The target, a 2,3-diphosphoglycerate-dependent phosphoglycerate mutase from a Deltaproteobacteria bacterium: MGRLLLIRHGESEGNRDRVFCRTPDVPLTEEGRCQARAAGEWIAERYAPVRIVTSPFARARQTADILAGVLGLAVVVEPGLRERSYGELAGQPYGAVRAHPDYDPGVYWQWCPPGGESLVEVAARAGEVLDRVARSAPGGDVLIVSHAAVMAALRCHVTGAWERGRVTPNAGIALVEHRDGAYLGLQLPGD

The starting design, a 64-residue minibinder: MLKVSDIDKDNLREQAEKRIKIADKYAKGGLWTEEINESRDFFLEHGDKETVDLVDDNFSKYMY

Predicted complex (target, then binder):
């Protein structure tokens, strides 16, 4: 039995300004750092984490480093946990997605922004990382620090279904249990 | 608890504004529930254009 805590990075400058980040180097805001510390303290009270695995993007690494400081853990970088590429939408307001003529919200997971990735593609690469981490059976809980689109994609990877309208707050946590090669479900801590 | 069944259909815009503020409060605490997700979905499905735009704009920071 093992538990995986999927964690969205804290608030970034892109989230504050409601635009897609132009580069992997966009950092956390001060509020984002506070969110990460609070998440680390919340985790320390309830779980027994032994490892932190993170996206290579600055906002995720910064979140992971703060968690590591709170929890006394090492951080491992996994490129497969990087945020969905939004291609030519980089730097654009978030509304550009729903305004795009080719976007169909009924099959939102299939849409590939020009030069970017579909959520199906994100699920394939991030799911491979999740599976590998789950199989490593580290003898304790593992934190997986990543991004909003990756959270949605991994929810599908774990549950087998694309769910409409699922949102994750910055530094938000989803709990995934894994046993004997199978995911047992996904839970939100507020539930 | 923020049940979708408690949403006053005659006041969708005001209900959306209220639910956005509650969602932001939960987000500050690092907590999230399925009722918040369901409320967003409800407003996107049943709201007029202004309500949908309000909800989409304010929840987008939790999606991207």
């Amino acid at each position: 039995m093992g538990r995986l805590l999927l964690i969205r990075h804290g608030e970034s400058e892109g989230n504050r300004d409601r635009v897609f980040c132009r580069t992997p180097d966009v950092p956390l805001t001060e509020e984002g750092r506070c969110q990460a510390r609070a998440a680390g303290e919340w985790i320390a009270e309830r779980y027994a984490p032994v490892r932190i695995v993170t996206s290579p993007f600055a906002r995720a690494r910064q979140t992971a480093d703060i968690l590591a400081g709170v929890l006394g853990l090492a951080v491992v970088v996994e490129p497969g946990l990087r945020e969905r590429s939004y291609g030519e939408l980089a730097g654009q307001p978030y509304g550009a997605v729903r305004a795009h003529p080719d976007y169909d919200p009924g099959v939102y997971w299939q849409w590939c922004p020009p030069g970017g990735e579909s959520l199906v593609e994100v699920a394939a690469r991030a799911g491979e990382v999740l599976d590998r981490v789950a199989r490593s059976a580290p003898g304790g809980d593992v934190l997986i620090v990543s991004h909003a689109a990756v959270m949605a994609a991994l929810r599908c990877h774990v549950t087998g279904a694309w769910e409409r309208g699922r949102v994750t707050p910055n530094a938000g946590i989803a709990l995934v249990e894994h046993r004997d090669g199978a995911y047992l479900g996904l839970q939100l801590p507020g539930d | 608890m923020l049940k979708v069944s408690d949403i006053d259909k005659d006041n969708l815009r005001e209900q959306a504004e209220k639910r956005i503020k509650i969602a932001d409060k939960y987000a500050k605490g690092g907590l999230w529930t399925e009722e918040i997700n369901e409320s967003r979905d409800f407003f996107l499905e049943h709201g007029d254009k202004e309500t949908v735009d309000l909800v989409d704009d304010n929840f987008s920071k939790y999606m991207y």

The site includes a target loop running from R164 to P169, the tail from L188 to D191, a patch formed by F20, Y86, Y94 and V97, and the arginines R18, R98 and R155. The binder faces it mainly with its second and third helices and the loop preceding them. All structures and outcomes here are computed, not measured, with each mutation's effect inferred from a prediction of the interface.

The first candidate, G30->V, adds a side chain to a binder loop that only grazes target G172. It ranks about level with the starting design, which remains the current lead. The valine cannot be placed reliably, so its contacts are unknown.

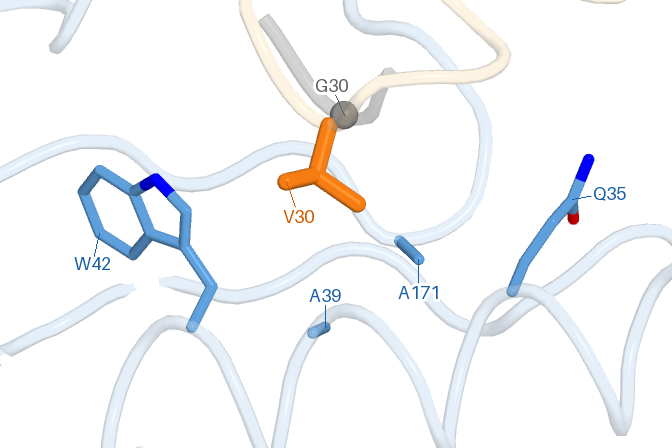
G30->V near target Q35, A39, W42 and A171, with the old side chain gray, the new one orange and target residues blue. Each close-up shows one of several predicted models, with close polar atoms joined by dashes; the text follows the consensus of the predictions, so the two can differ.

M63->F replaces a methionine in the binder's third helix that rests against target V167. Predicted binding is essentially unchanged, and the methionine stays. The ring also reaches V167, but the pose shifts, separating binder W32 from target P169 and binder E34 from target L188. Another hydrophobic side chain seems acceptable here, without net benefit.

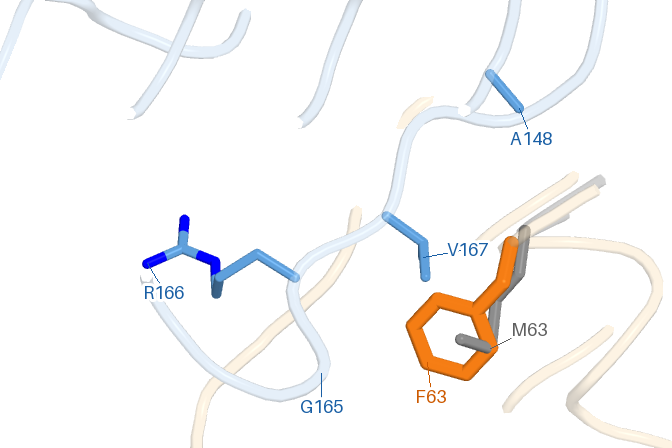
M63->F beside target A148, G165, R166 and V167.

The binder's terminal tyrosine nestles among target F20, Y86, Y94 and V97, and Y64->F removes its hydroxyl. This candidate ranks lower. Its modelled arrangement is uncertain, and no hydrogen bond from the tyrosine accounts for the loss, though the result suggests that the hydroxyl matters.

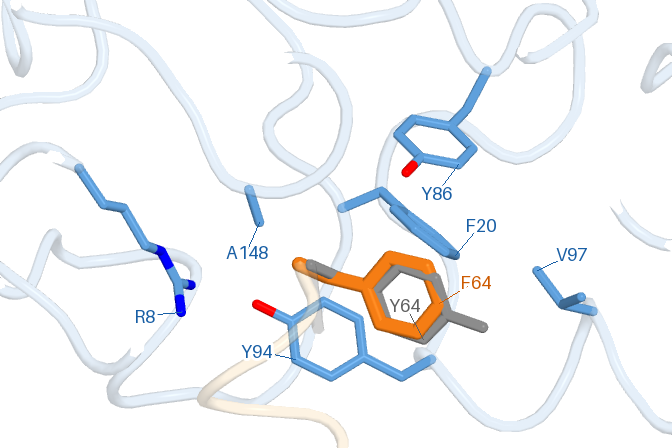
Y64->F among target F20, Y86, Y94 and V97.

E38->D shortens an acidic side chain in the binder's second helix that hardly reaches target R166. The mutation is predicted to boost binding and gives the new current lead. D38 forms a salt bridge with R166, as does binder D41, while binder W32 gains contact with target L188. The shorter side chain probably presents its charge in a better position.

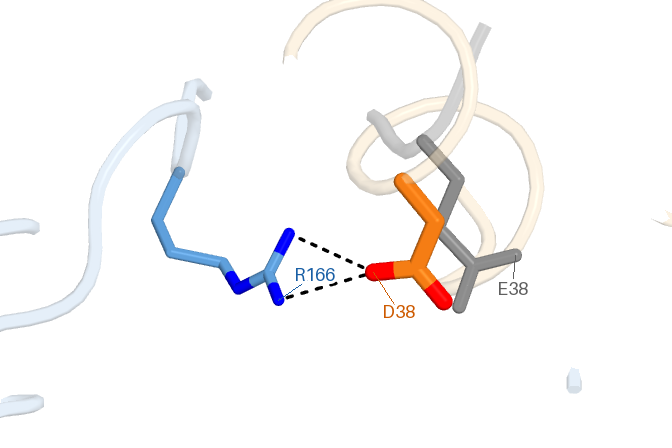
E38->D beside target R166.

Y64->V puts a small, branched side chain in place of the tyrosine lying against target F20, Y86, Y94 and V97. It ranks far lower, with no dependable model of the complex. Since valine costs more than phenylalanine, this largely aromatic patch appears to need a ring, preferably with its hydroxyl.

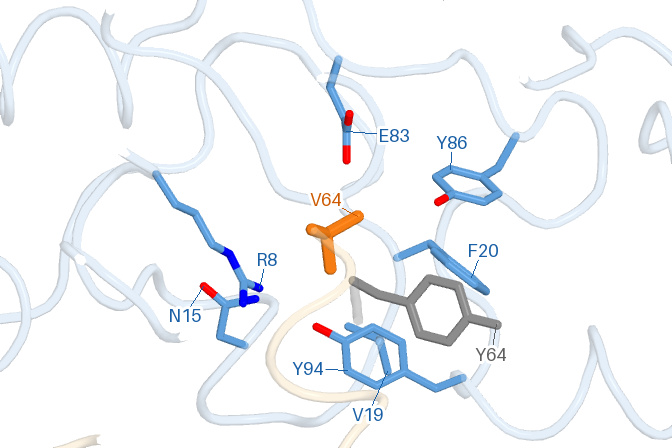
Y64->V with target F20, E83, Y86 and Y94.

Farther along the second helix, E45->D shortens a glutamate that brushes target R164. The ranking scarcely moves, and the mutation is not kept. D45 does form a salt bridge with R164, so a new ion pair need not bring a gain, perhaps because it must compete with water.

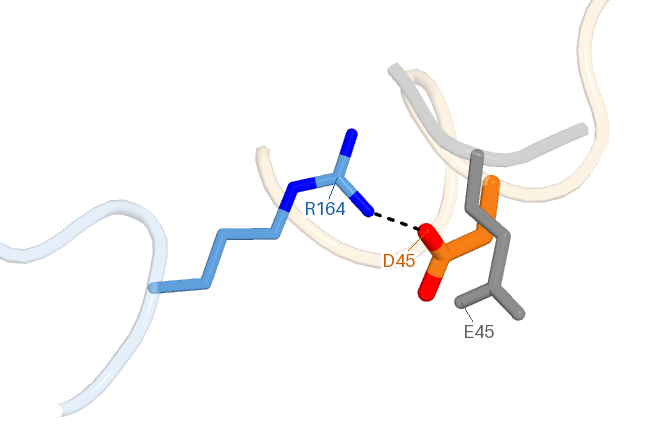
E45->D beside target R164.

D41->K reverses the charge of a binder residue that touches target R164, hydrogen-bonds to the backbone of G165 and pairs with R166. It is predicted to diminish binding. The lysine's position is unresolved, but a positive charge would plausibly be repelled by these arginines.

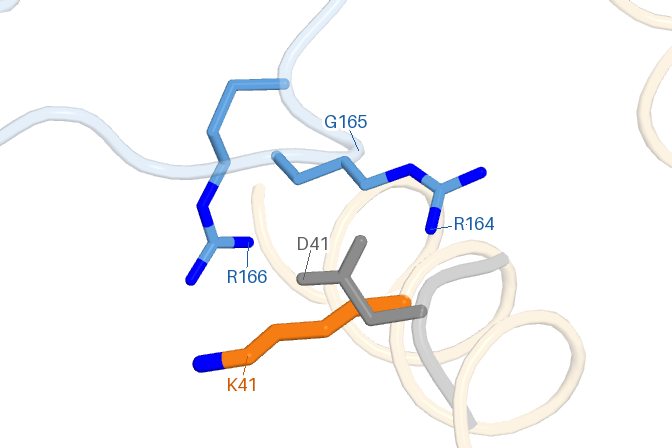
D41->K with target R164, G165 and R166.

In the binder's loop, L31->Y enlarges a leucine that leans on target P189. The candidate ranks below the current lead and yields no trustworthy pose. The longer, rigid side chain may be hard to accommodate beside the target's tail.

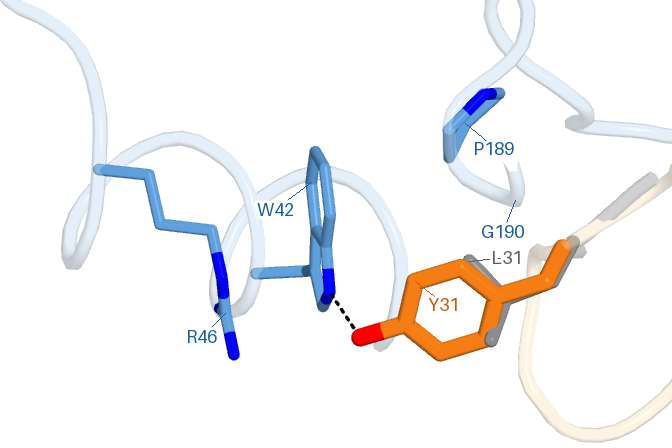
L31->Y near target W42, R46, P189 and G190.

D56->Q neutralizes an aspartate in the third helix that lies against target R98 and forms a salt bridge with it. Predicted binding diminishes. The new contacts cannot be read with confidence, but losing the charge that complements R98 is a likely cause.

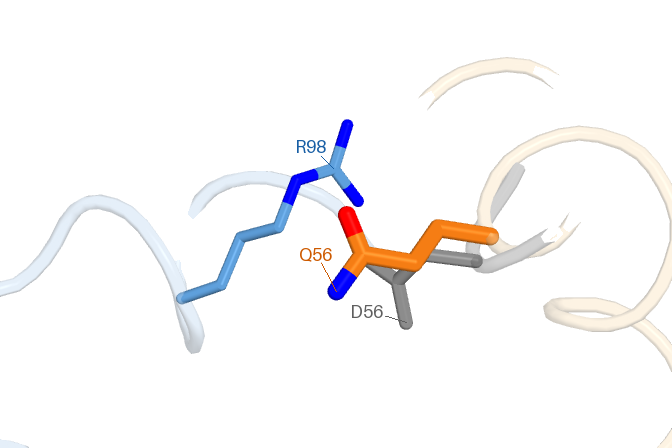
D56->Q beside target R98.

W32->F alters a binder loop residue with many partners. The tryptophan touches target V167, P169 and L188, hydrogen-bonds to the backbone of V167, and shares a backbone hydrogen bond with G190. The candidate ranks higher and becomes the current lead, retaining D38. F32 gives up the hydrogen bonds and L188 but lies along target V167, T168 and P169. Binder L31 now reaches target W42 and binder T33 meets target D191, although binder A27 leaves P169. The smaller ring may let the whole loop settle more closely.

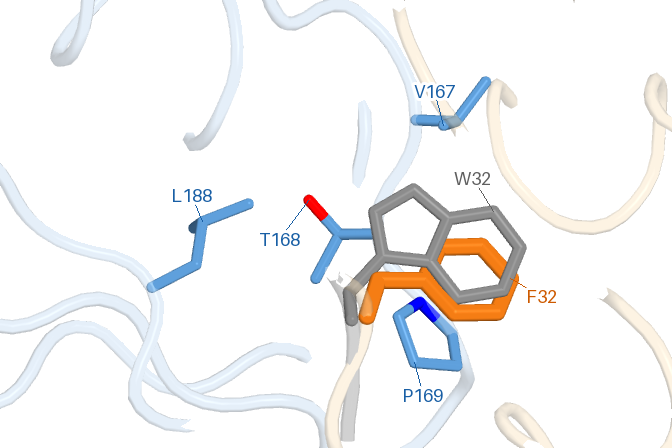
W32->F with target V167, T168, P169 and L188.

M63->Q exchanges the methionine against target V167 for a polar side chain of similar length. It ranks far lower, and its pose is unreliable. Given that phenylalanine was tolerated earlier, hydrophobic character seems more important here than exact shape.

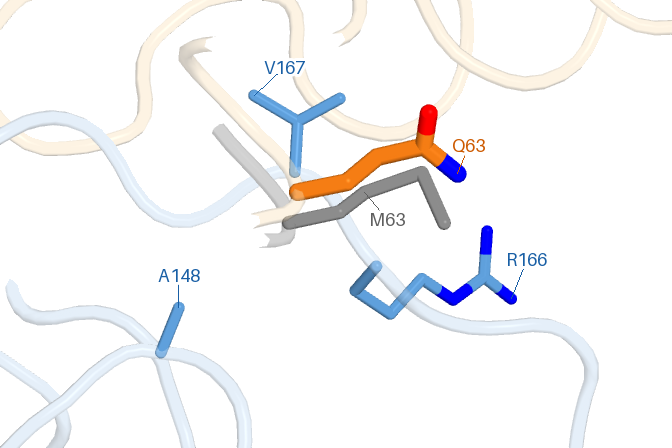
M63->Q near target A148, R166 and V167.

N37->G removes a side chain from the second helix, where the asparagine touches target G165 and V167 and hydrogen-bonds to the backbone of R166 and V167. The mutation is predicted to boost binding, and it joins F32 and D38 in the current lead. G37 has only glancing contact with V167, while binder E34 comes to rest against target R164. The contacts do not readily explain the gain, especially as glycine usually destabilizes helices, but the space freed may let neighboring residues fit better.

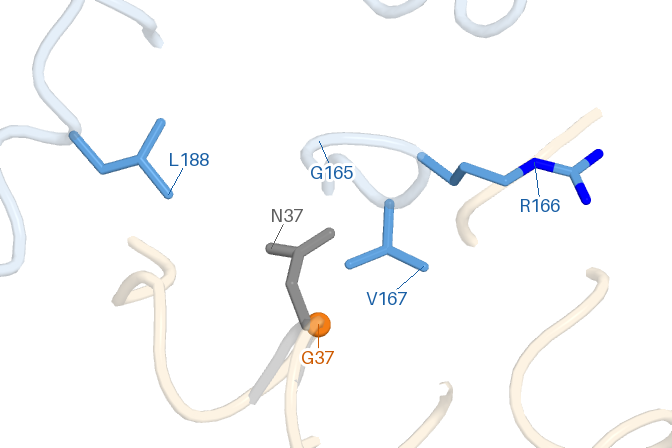
N37->G with target G165, R166, V167 and L188.

F32->L replaces the ring lying along target V167, T168 and P169 with an aliphatic side chain. This candidate ranks far lower. Leucine touches the same residues, and binder L44 gains contact with target R98, but binder L31 loses target W42 and P189, and binder T33 loses target G190. A flat ring may be needed to hold the loop in place, with phenylalanine fitting better than tryptophan.

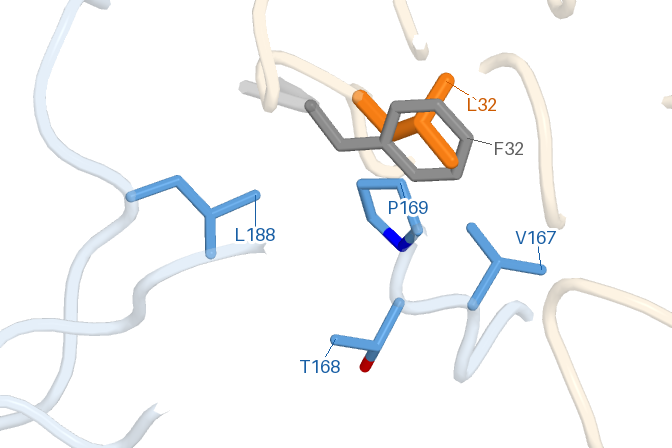
F32->L with target V167, T168, P169 and L188.

E34->K reverses another charge in the second helix. The glutamate forms salt bridges with target R155 and R164, touches R164 and L188, and makes a backbone hydrogen bond with D191, whose like charge is close by. The mutation is predicted to diminish binding. K34 keeps only the bond to D191. Binder D38 also loses its salt bridge, by now with target R164, and binder M63 parts from target R166, though binder D41 gains contacts with target R164 and G165. Attraction to the arginines apparently outweighs any repulsion from D191.

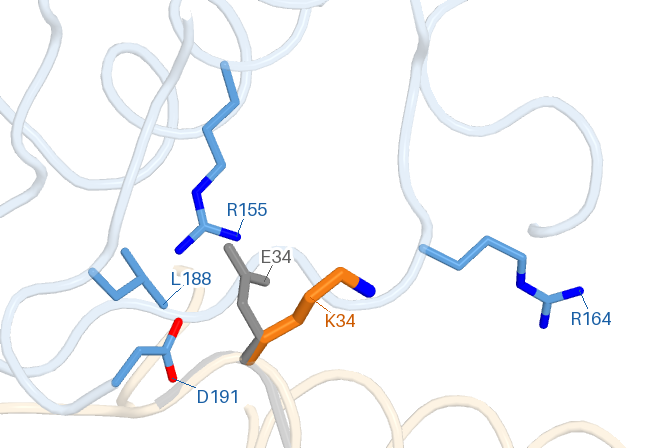
E34->K with target R155, R164, L188 and D191.

M63->Q returns, now in the lead containing G37, where the methionine touches both target R166 and V167. Again it ranks far lower, without a credible pose. The apparent preference for a nonpolar side chain holds in both backgrounds.

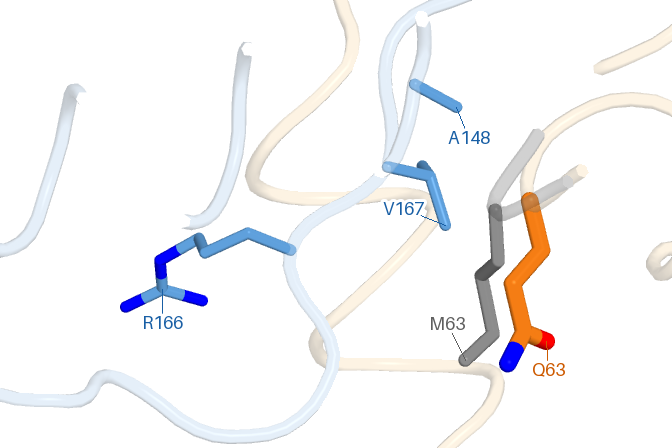
M63->Q with target A148, R166 and V167.

The best design carries W32->F/N37->G/E38->D. It ranks far higher than the starting design, and its interface is predicted with confidence.

Its sequence: MLKVSDIDKDNLREQAEKRIKIADKYAKGGLFTEEIGDSRDFFLEHGDKETVDLVDDNFSKYMY

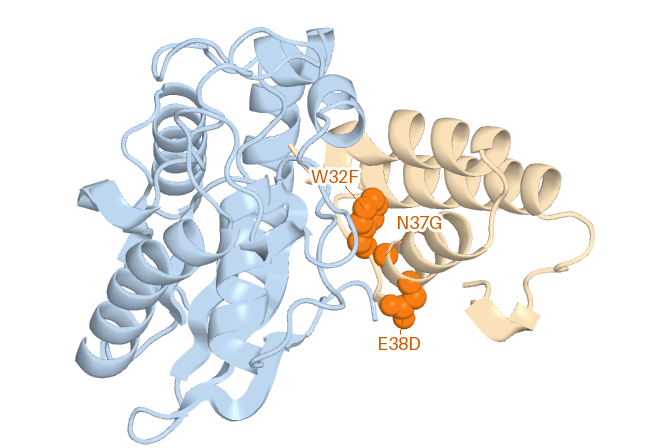
The final complex, with the target pale blue, the binder pale orange and the side chains that differ from the start as orange spheres.

The predictions favor a binder that covers the target's V167 to P169 stretch with hydrophobic side chains: phenylalanine at 32 and methionine, or a comparable nonpolar residue, at 63. Binder Y62, which was not varied, also lies here and shares a backbone hydrogen bond with target T168. Tyrosine at 64 suits the patch of target F20, Y86, Y94 and V97, leucine at 31 suits target W42 and P189, and glycine is preferred to asparagine at 37.

Around these contacts, the predictions favor acids facing the target's arginines: E34 toward R155 and R164, D38 toward R164 or R166, and D56 toward R98, although that pair touches without a salt bridge in the final model. Binder D57, also untested, pairs with target R18. The substitutions to avoid are lysine at 34 or 41, glutamine at 56, tyrosine at 31 and phenylalanine at 64, with the largest predicted losses coming from leucine at 32, glutamine at 63 and valine at 64.